# Fitting a nanobody around a tryptophan on a Bacillaceae general stress protein

A tryptophan in a surface loop, flanked by histidine and lysine, poses a mixed chemical problem: a binder has to cover a broad aromatic ring while satisfying the polar groups beside it. That was the task at this site on a general stress protein from Bacillaceae.

Target sequence: MQKIESVEQFEQLIESGDTFTLLKHSLTCPISQAAYEEYEKFTEENPDEKSYYLTVQDSRPLSTYIAEKYQVKHESPQAFLFHNKVVAWHASHWKITYNTLEKVTEEIK

Starting nanobody: EVQLVESGGGLVQPGRSLTLSCAASGFTISDFGSGWYRQAPGKQRELVAAIEDGEIQYADSVKGRFTISRDNAKNSIYLQMNSLRPEDTALYYCAALDEDTDRFYWGQGTQVTVSS

This is the structural model for those sequences.
């Protein structure tokens, strides 16, 4: 999975038209650490899926931008599936699991 | 004044069982997410089990051995731990998540030691 930090990087992903996942990760939150481990497992076992993450500590402006643009309340941890340039799915906290990520990425196909 | 008070920890032999309890006060547990975490010496705190929006999650290392449950009438959260192993030795924390505010609450922890 690839780290992104800036709004410019994010908008390049959106403009490409690709389907991708994004994790908002907090480096200091135990719930976020658990979600990050689930997400890492997902990306390792699904290498054909385009997968990105940001850390809130390094990329607060990007985190805020996403919440405002798509009108999805910021939460941490928070995972997104972007499809056709919109948010197709999002989940937060303990709902971010390997199985959920597998399910939503399969269903979009 | 949200409070979580864990109990039920102790010293047990491998293969035995324990039930951890967490008494909640200052909120209604059915309105919150509920979870159990553990922290072994020198390790990061890790998720053991959680209930959120009617969905239950377990860490892979405890699946089939541990069961999280709640008793809404007693406003209490439980962790049934079966087939205990030395690697389950840790300080176990009850946790609650206010899903509306993203606010997260911890108890003080109860020690579980699994040793032959």

Numbering is sequential along each chain and follows no antibody scheme. All structures and binding outcomes here were computed, not measured.

At the start, binder residues Y37, L47, A50, L97 and F104 surrounded the target's W94. The binder's E52 and D102 hydrogen-bonded to target H93, while its D53 and D60 formed salt bridges with target K95 and K41, respectively. Each candidate was made from the running best and compared with it.

## D102->E

The binder's D102, in CDR3, hydrogen-bonded to target H93 and lay against target E75, despite their like charges. What D102->E produced was much tighter predicted binding, and this candidate became the running best.

Glutamate kept those contacts, packed against H93 and reached the backbone of target S76 with a hydrogen bond. Binder F104 also gained contact with target P30. Since the charge was unchanged, I suspect the extra methylene let the carboxylate meet its partners in a more comfortable geometry.

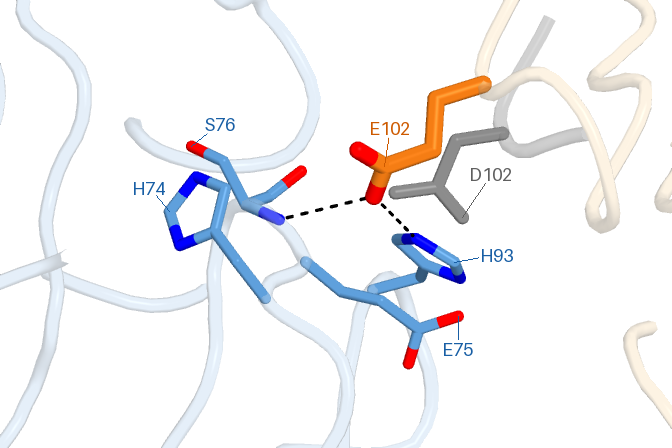
D102->E near target H74, E75, S76 and H93, with the old side chain gray, the new one orange and target residues blue. Only one of the repeated predictions is pictured each time, with dashes for its possible hydrogen bonds; the text goes by what most predictions agree on, which may be fewer bonds.

## G35->V

G35, in the binder's CDR1, only grazed target W94. G35->V was a large loss for predicted binding.

The candidate could not be placed reliably on the target, so there were no new contacts to read. A branched side chain where glycine had none may have taken space that the tryptophan needed.

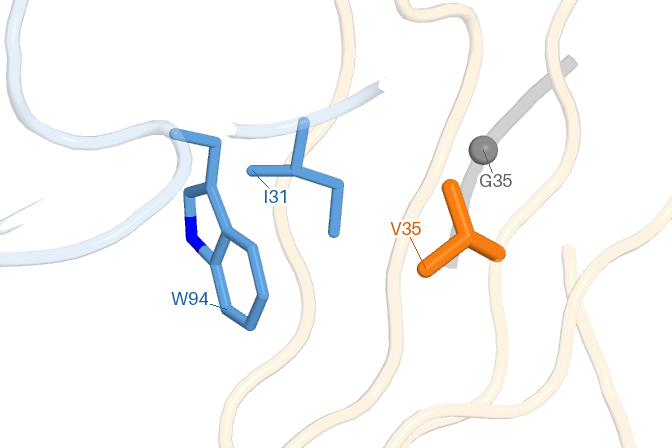
G35->V with target I31 and W94.

## G33->F/D53->E/L97->V

Binder G33 lay at the edge of target W94, D53 paired with target K95, and L97 packed against target I31, H93 and W94. I'd call this combination a loser for predicted binding, by a wide margin.

No dependable arrangement of the complex emerged. Added bulk at 33, a displaced salt bridge or a shorter hydrophobic side chain at 97 could each have been responsible.

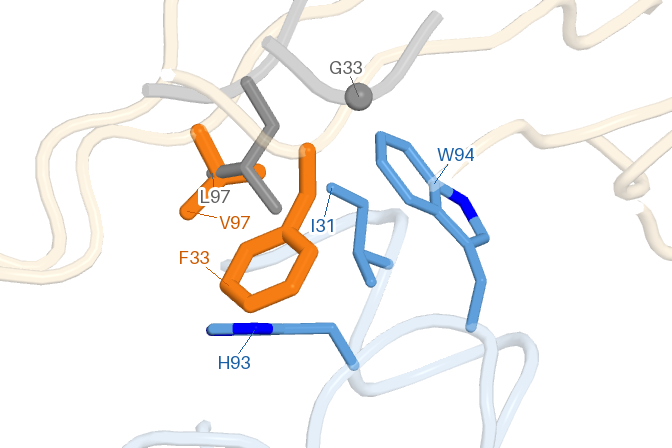
L97->V and G33->F beside target I31, H93 and W94.

## S34->L

The binder's S34, in CDR1, made only glancing contact with target W94. In the S34->L variant, the predicted interaction with the target was essentially preserved, and the change was not carried forward.

Leucine was just as peripheral, and binder Y37 stopped packing against target P30. The larger side chain apparently found no useful target surface to cover.

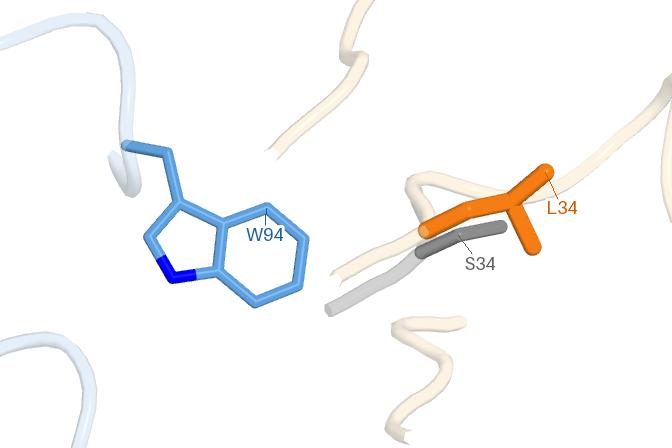
S34->L with target W94.

## E52->M/D53->V/Q57->R

In CDR2, binder E52 hydrogen-bonded to target H93 and the W94 backbone, D53 paired with target K95, and Q57 rested on target T97. Together these changes produced much weaker predicted binding.

The binder's position became uncertain. Removing two carboxylates and adding an arginine near a target lysine seems a poor electrostatic match, although the three changes were not separated.

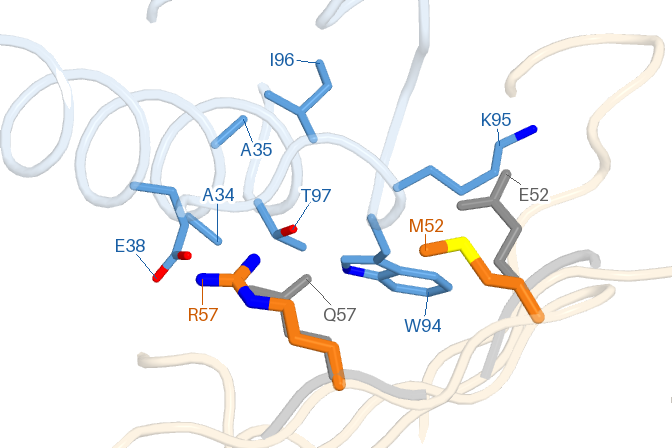
E52->M and Q57->R laid onto the earlier design's pose, with target residues including E38, W94, K95 and T97.

## E99->N

Binder E99, in CDR3, just brushed target E75, H93 and K95. E99->N was a heavy loss for computed binding.

No trustworthy complex was obtained. The glutamate's sparse contacts do not explain an effect this large.

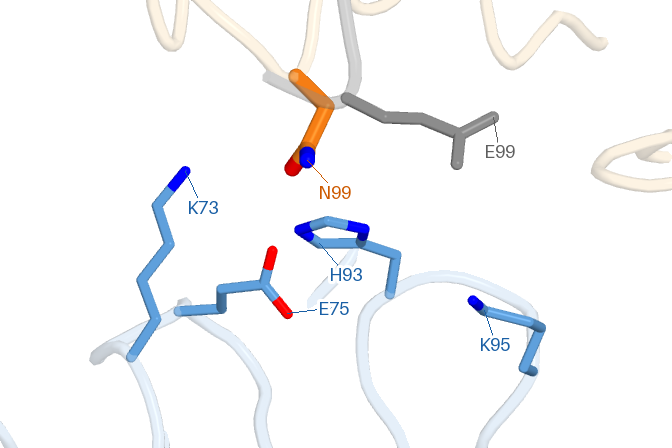
E99->N overlaid on the earlier design's pose, near target K73, E75, H93 and K95.

## S34->W/A50->V/E52->W

All three binder positions bordered target W94: S34 marginally, A50 by direct packing, and E52 by packing and a hydrogen bond to its backbone, with another to target H93. I'd call this set a severe loser in the prediction.

It had no well-defined place on the target. Every change added bulk, so crowding around W94 is plausible, as is a cost from losing the carboxylate at 52.

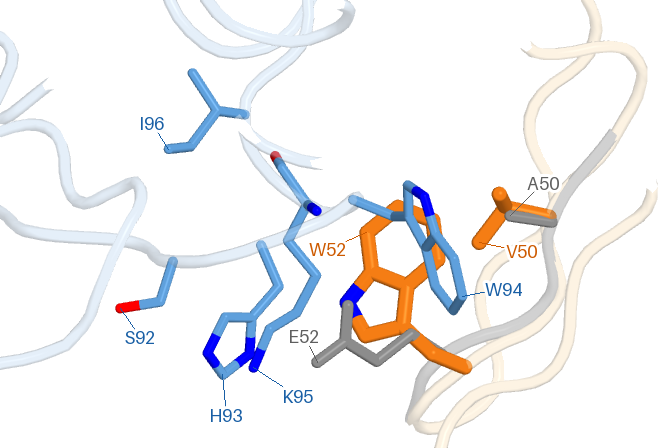
E52->W and A50->V laid onto the earlier design's pose, beside target S92 through I96.

## S34->D

This candidate put a negative charge at binder S34, which scarcely met target W94. In the S34->D variant, the modelled interaction was about as strong as before, and the running best kept its serine.

Aspartate stayed on the fringe of W94, while binder F104 lost its packing with target P30. With both leucine and aspartate tolerated, side-chain chemistry at 34 seemed to matter little.

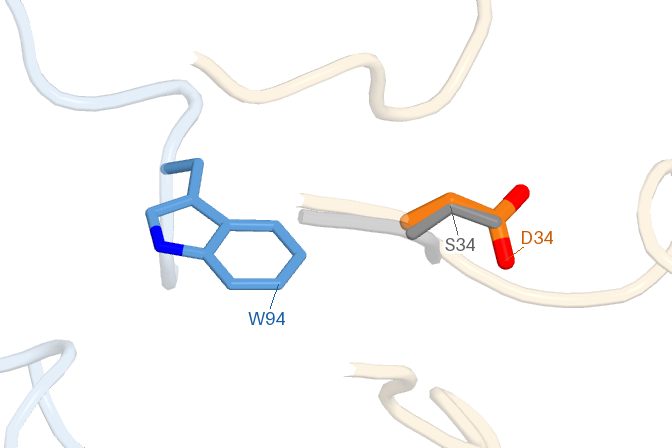
S34->D with target W94.

## G35->L

Here leucine replaced binder G35, which lay just within reach of target W94. What G35->L produced was far weaker predicted binding.

As with valine, no reliable binding geometry was found. Two differently shaped hydrophobic residues had fared alike, which suggests that this position needed glycine's small size or its backbone freedom.

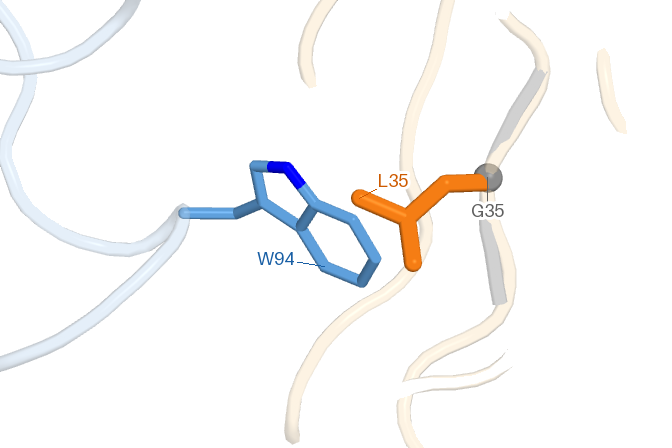
G35->L superimposed on the earlier design's pose, next to target W94.

## S34->M/Q57->N/E99->L

Binder Q57 packed against target T97, whereas S34 skimmed target W94 and E99 skimmed target E75, H93 and K95. The combination was a gain for predicted binding, and all three changes joined D102->E in the running best.

N57 kept the T97 contact and added a hydrogen bond to the W94 backbone. M34 remained marginal, L99 only grazed H93, and binder E102 stopped packing against H93 but kept its hydrogen bond there. The shorter amide's new bond is an attractive explanation, but no candidate isolated it. The tolerance of leucine also suggests that a charge at 99 was dispensable, at least in this setting.

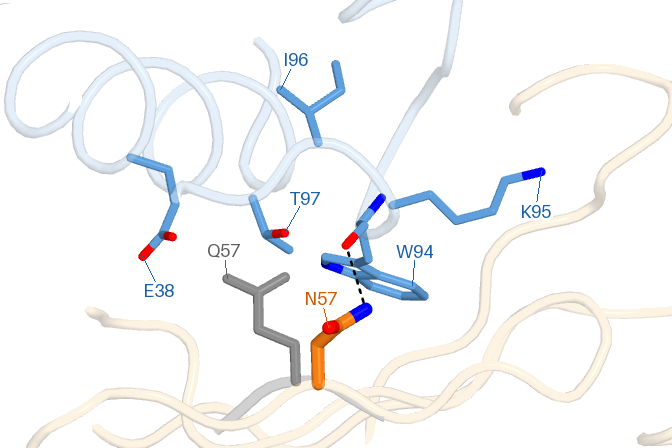
Q57->N with target E38, W94, K95, I96 and T97.

## M34->S/L99->I/E102->D

Binder M34 and L99 lightly touched target W94 and H93, respectively. E102 lay against target E75 and hydrogen-bonded to target H93 and the S76 backbone. I'd call these changes, two of them reversions, a heavy loser for predicted binding.

S34 and I99 made only slight contacts. D102 retained both hydrogen bonds and stayed near the charge of E75, but no longer packed against it. Shortening 102 is my main suspect, given the earlier comparison of the two acids, though isoleucine at 99 may have contributed.

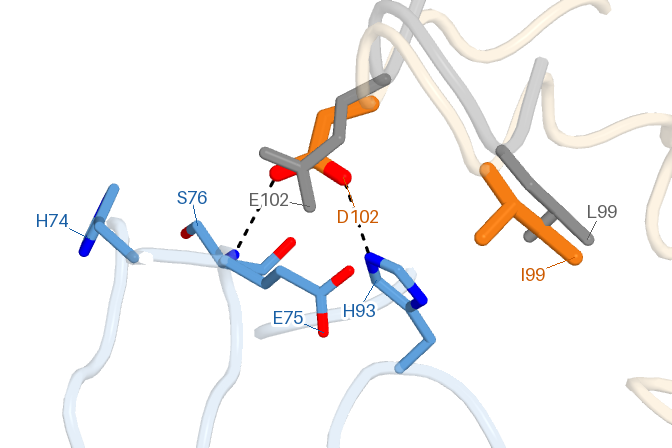
E102->D and L99->I near target H74, E75, S76 and H93.

## G35->V/E52->D/D53->E

The binder's G35 bordered target W94, E52 bonded to target H93 and the W94 backbone, and D53 formed the salt bridge to target K95. In this variant, the predicted interaction was greatly weakened.

The complex was too uncertain to interpret. G35->V had been damaging alone and could account for the result, so this says little about exchanging the lengths of the two acids.

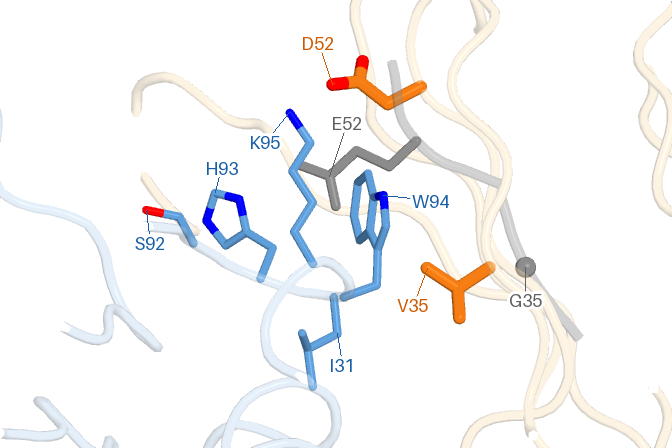
E52->D and G35->V with target I31 and S92 through K95.

## E102->D

This change shortened binder E102, which contacted target E75, S76 and H93, while leaving M34, N57 and L99 in place. What E102->D produced was much weaker computed binding.

Aspartate kept the same kinds of contact, including the S76 backbone hydrogen bond, so that bond alone cannot explain glutamate's advantage. The losses lay elsewhere: binder Y37, L47 and N57 no longer packed against target P30, A34 and T97, respectively. I infer that the shorter acid reached its partners only by shifting the binder, at the expense of packing across the interface.

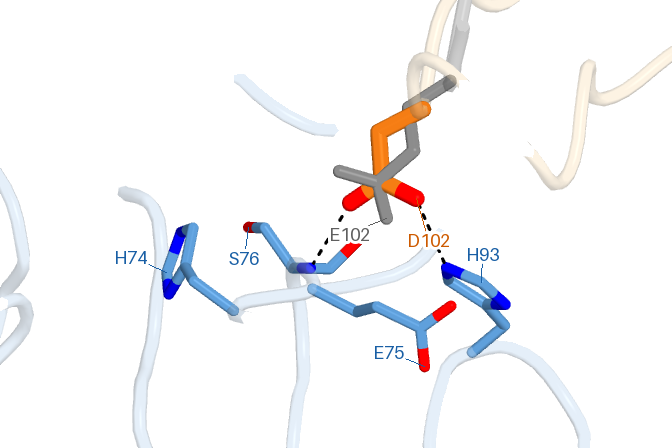
E102->D beside target H74, E75, S76 and H93.

## L97->W

L97, in the binder's CDR3, sat against target I31, H93 and W94. L97->W was a major loss for predicted binding.

No convincing docked arrangement remained. An indole was probably too large for a space that leucine already filled.

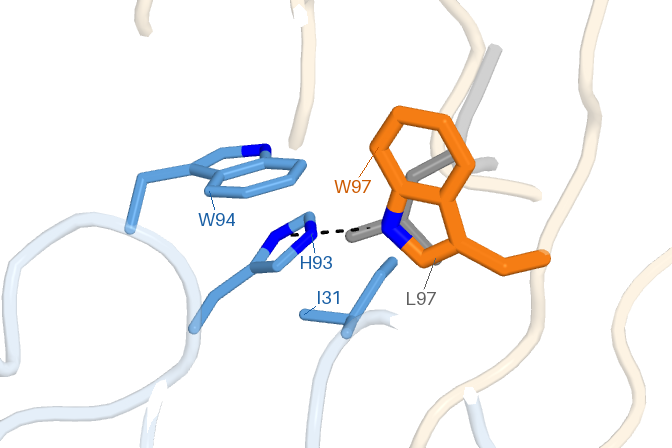
L97->W among target I31, H93 and W94.

## D100->L/E102->R/F104->R

Binder D100 had only a faint contact with target K73, E102 bonded to target H93 and S76, and F104 covered target P30, I31 and W94. I'd call this set a loser for modelled binding, and a large one.

The binder could not be positioned with confidence. Arginine at 102 might seem a natural partner for target E75, but any such benefit was presumably outweighed by losing the carboxylate's hydrogen bonds or by putting charge on the hydrophobic patch under F104.

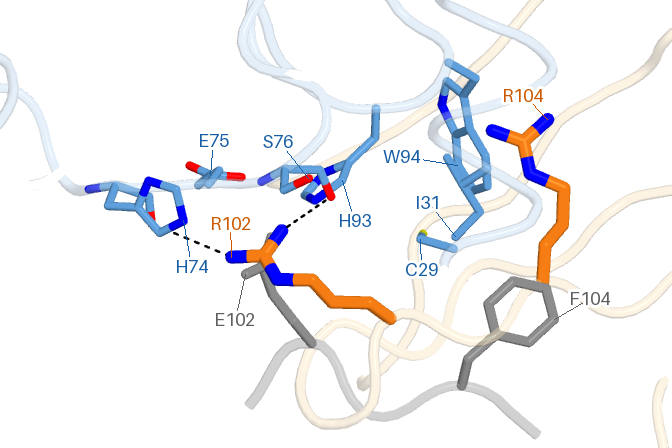
E102->R and F104->R with target residues including I31, E75, S76, H93 and W94.

## E102->T

Binder E102 hydrogen-bonded to target H93 and the S76 backbone while sitting close to the like-charged target E75. In the E102->T variant, the predicted interaction was sharply weakened.

There was no secure placement to inspect. Threonine removed the like-charge pairing, but probably lacked the reach and the accepting oxygens to replace glutamate.

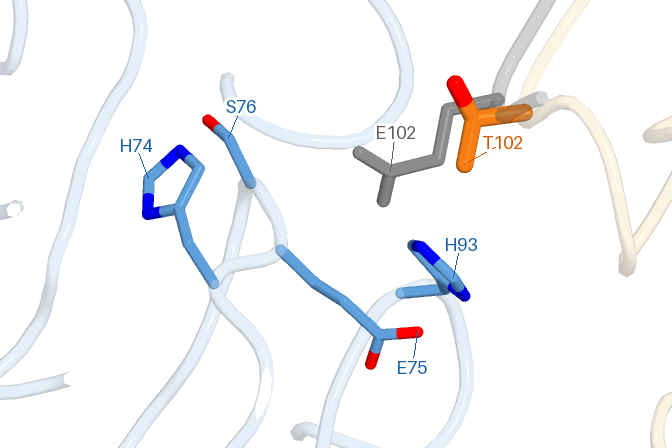
E102->T near target H74, E75, S76 and H93.

## G33->L/E52->I/N57->F

Binder G33 hardly met target W94, while E52 and N57 both hydrogen-bonded to its backbone and also contacted target H93 and T97, respectively. These three changes produced far weaker predicted binding.

No clear binding mode emerged. Hydrophobic side chains cannot supply those hydrogen bonds and may have covered polar groups without satisfying them. Bulk at 33 is another possible cause.

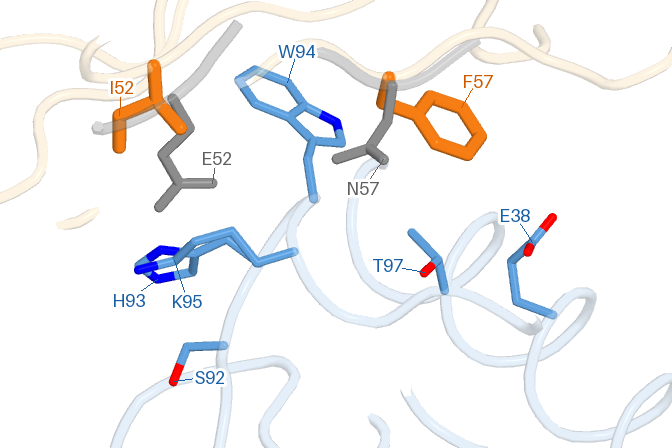
E52->I and N57->F laid onto the earlier design's pose, with target residues including H93, W94, K95 and T97.

## A50->V/D53->W/L97->Y

Binder A50 and L97 both packed against target W94, with L97 also meeting target I31 and H93, and D53 paired with target K95. The combination was a steep loss for predicted binding.

Its position on the target was unresolved. The changes removed the acid from a salt bridge and enlarged two residues lining W94, and I cannot say which mattered most.

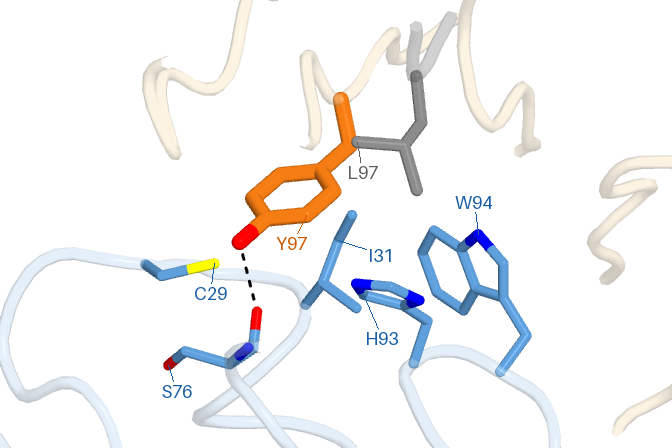
L97->Y with target C29, I31, S76, H93 and W94.

## The design carrying S34->M/Q57->N/E99->L/D102->E

The overall best combined D102->E with the later S34->M/Q57->N/E99->L. Its predicted binding was far better than that of the starting nanobody, although confidence in the modelled interface was only moderate.

Final sequence: EVQLVESGGGLVQPGRSLTLSCAASGFTISDFGMGWYRQAPGKQRELVAAIEDGEINYADSVKGRFTISRDNAKNSIYLQMNSLRPEDTALYYCAALDLDTERFYWGQGTQVTVSS

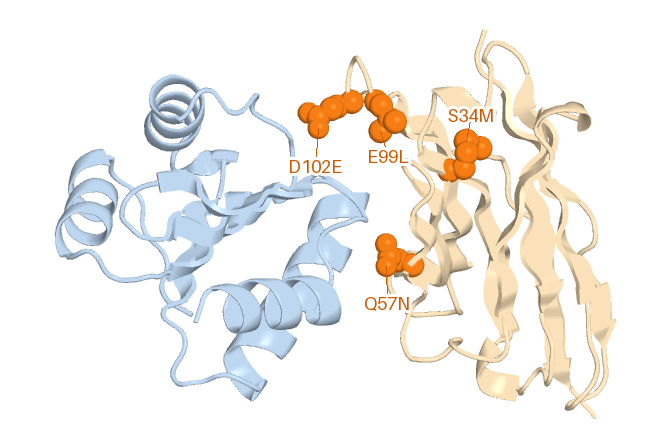
The whole final complex, with the target pale blue, the binder pale orange and the side chains that differ from the start as orange spheres.

The predictions favored a close hydrophobic fit around target W94 and the neighboring P30 and I31, supplied by binder Y37, L47, A50, L97, F104 and W106. Y37 also hydrogen-bonded to W94 and the P30 backbone. Several of these are framework residues that were never varied, so their roles rest on modelled contacts alone.

Around that core, the predictions favored polar side chains of suitable length. The clearest case was glutamate at binder 102, which reached target H93 and S76 and outperformed aspartate and threonine despite the nearby E75. The best design also had E52 and N57 bonding to the W94 backbone, and D53 and D60 facing target K95 and K41, though none of these was tested singly. Binder position 34 was permissive, whereas 99 was sensitive for reasons its contacts did not reveal.

On this computed evidence, I would keep glycine at binder 35, leucine at 97 and glutamate at 102, and avoid asparagine at 99. Less certainly, since those changes came in groups, I would also avoid enlarging 33 or 50, putting a charge at 104, or trading the CDR2 acids for hydrophobic residues.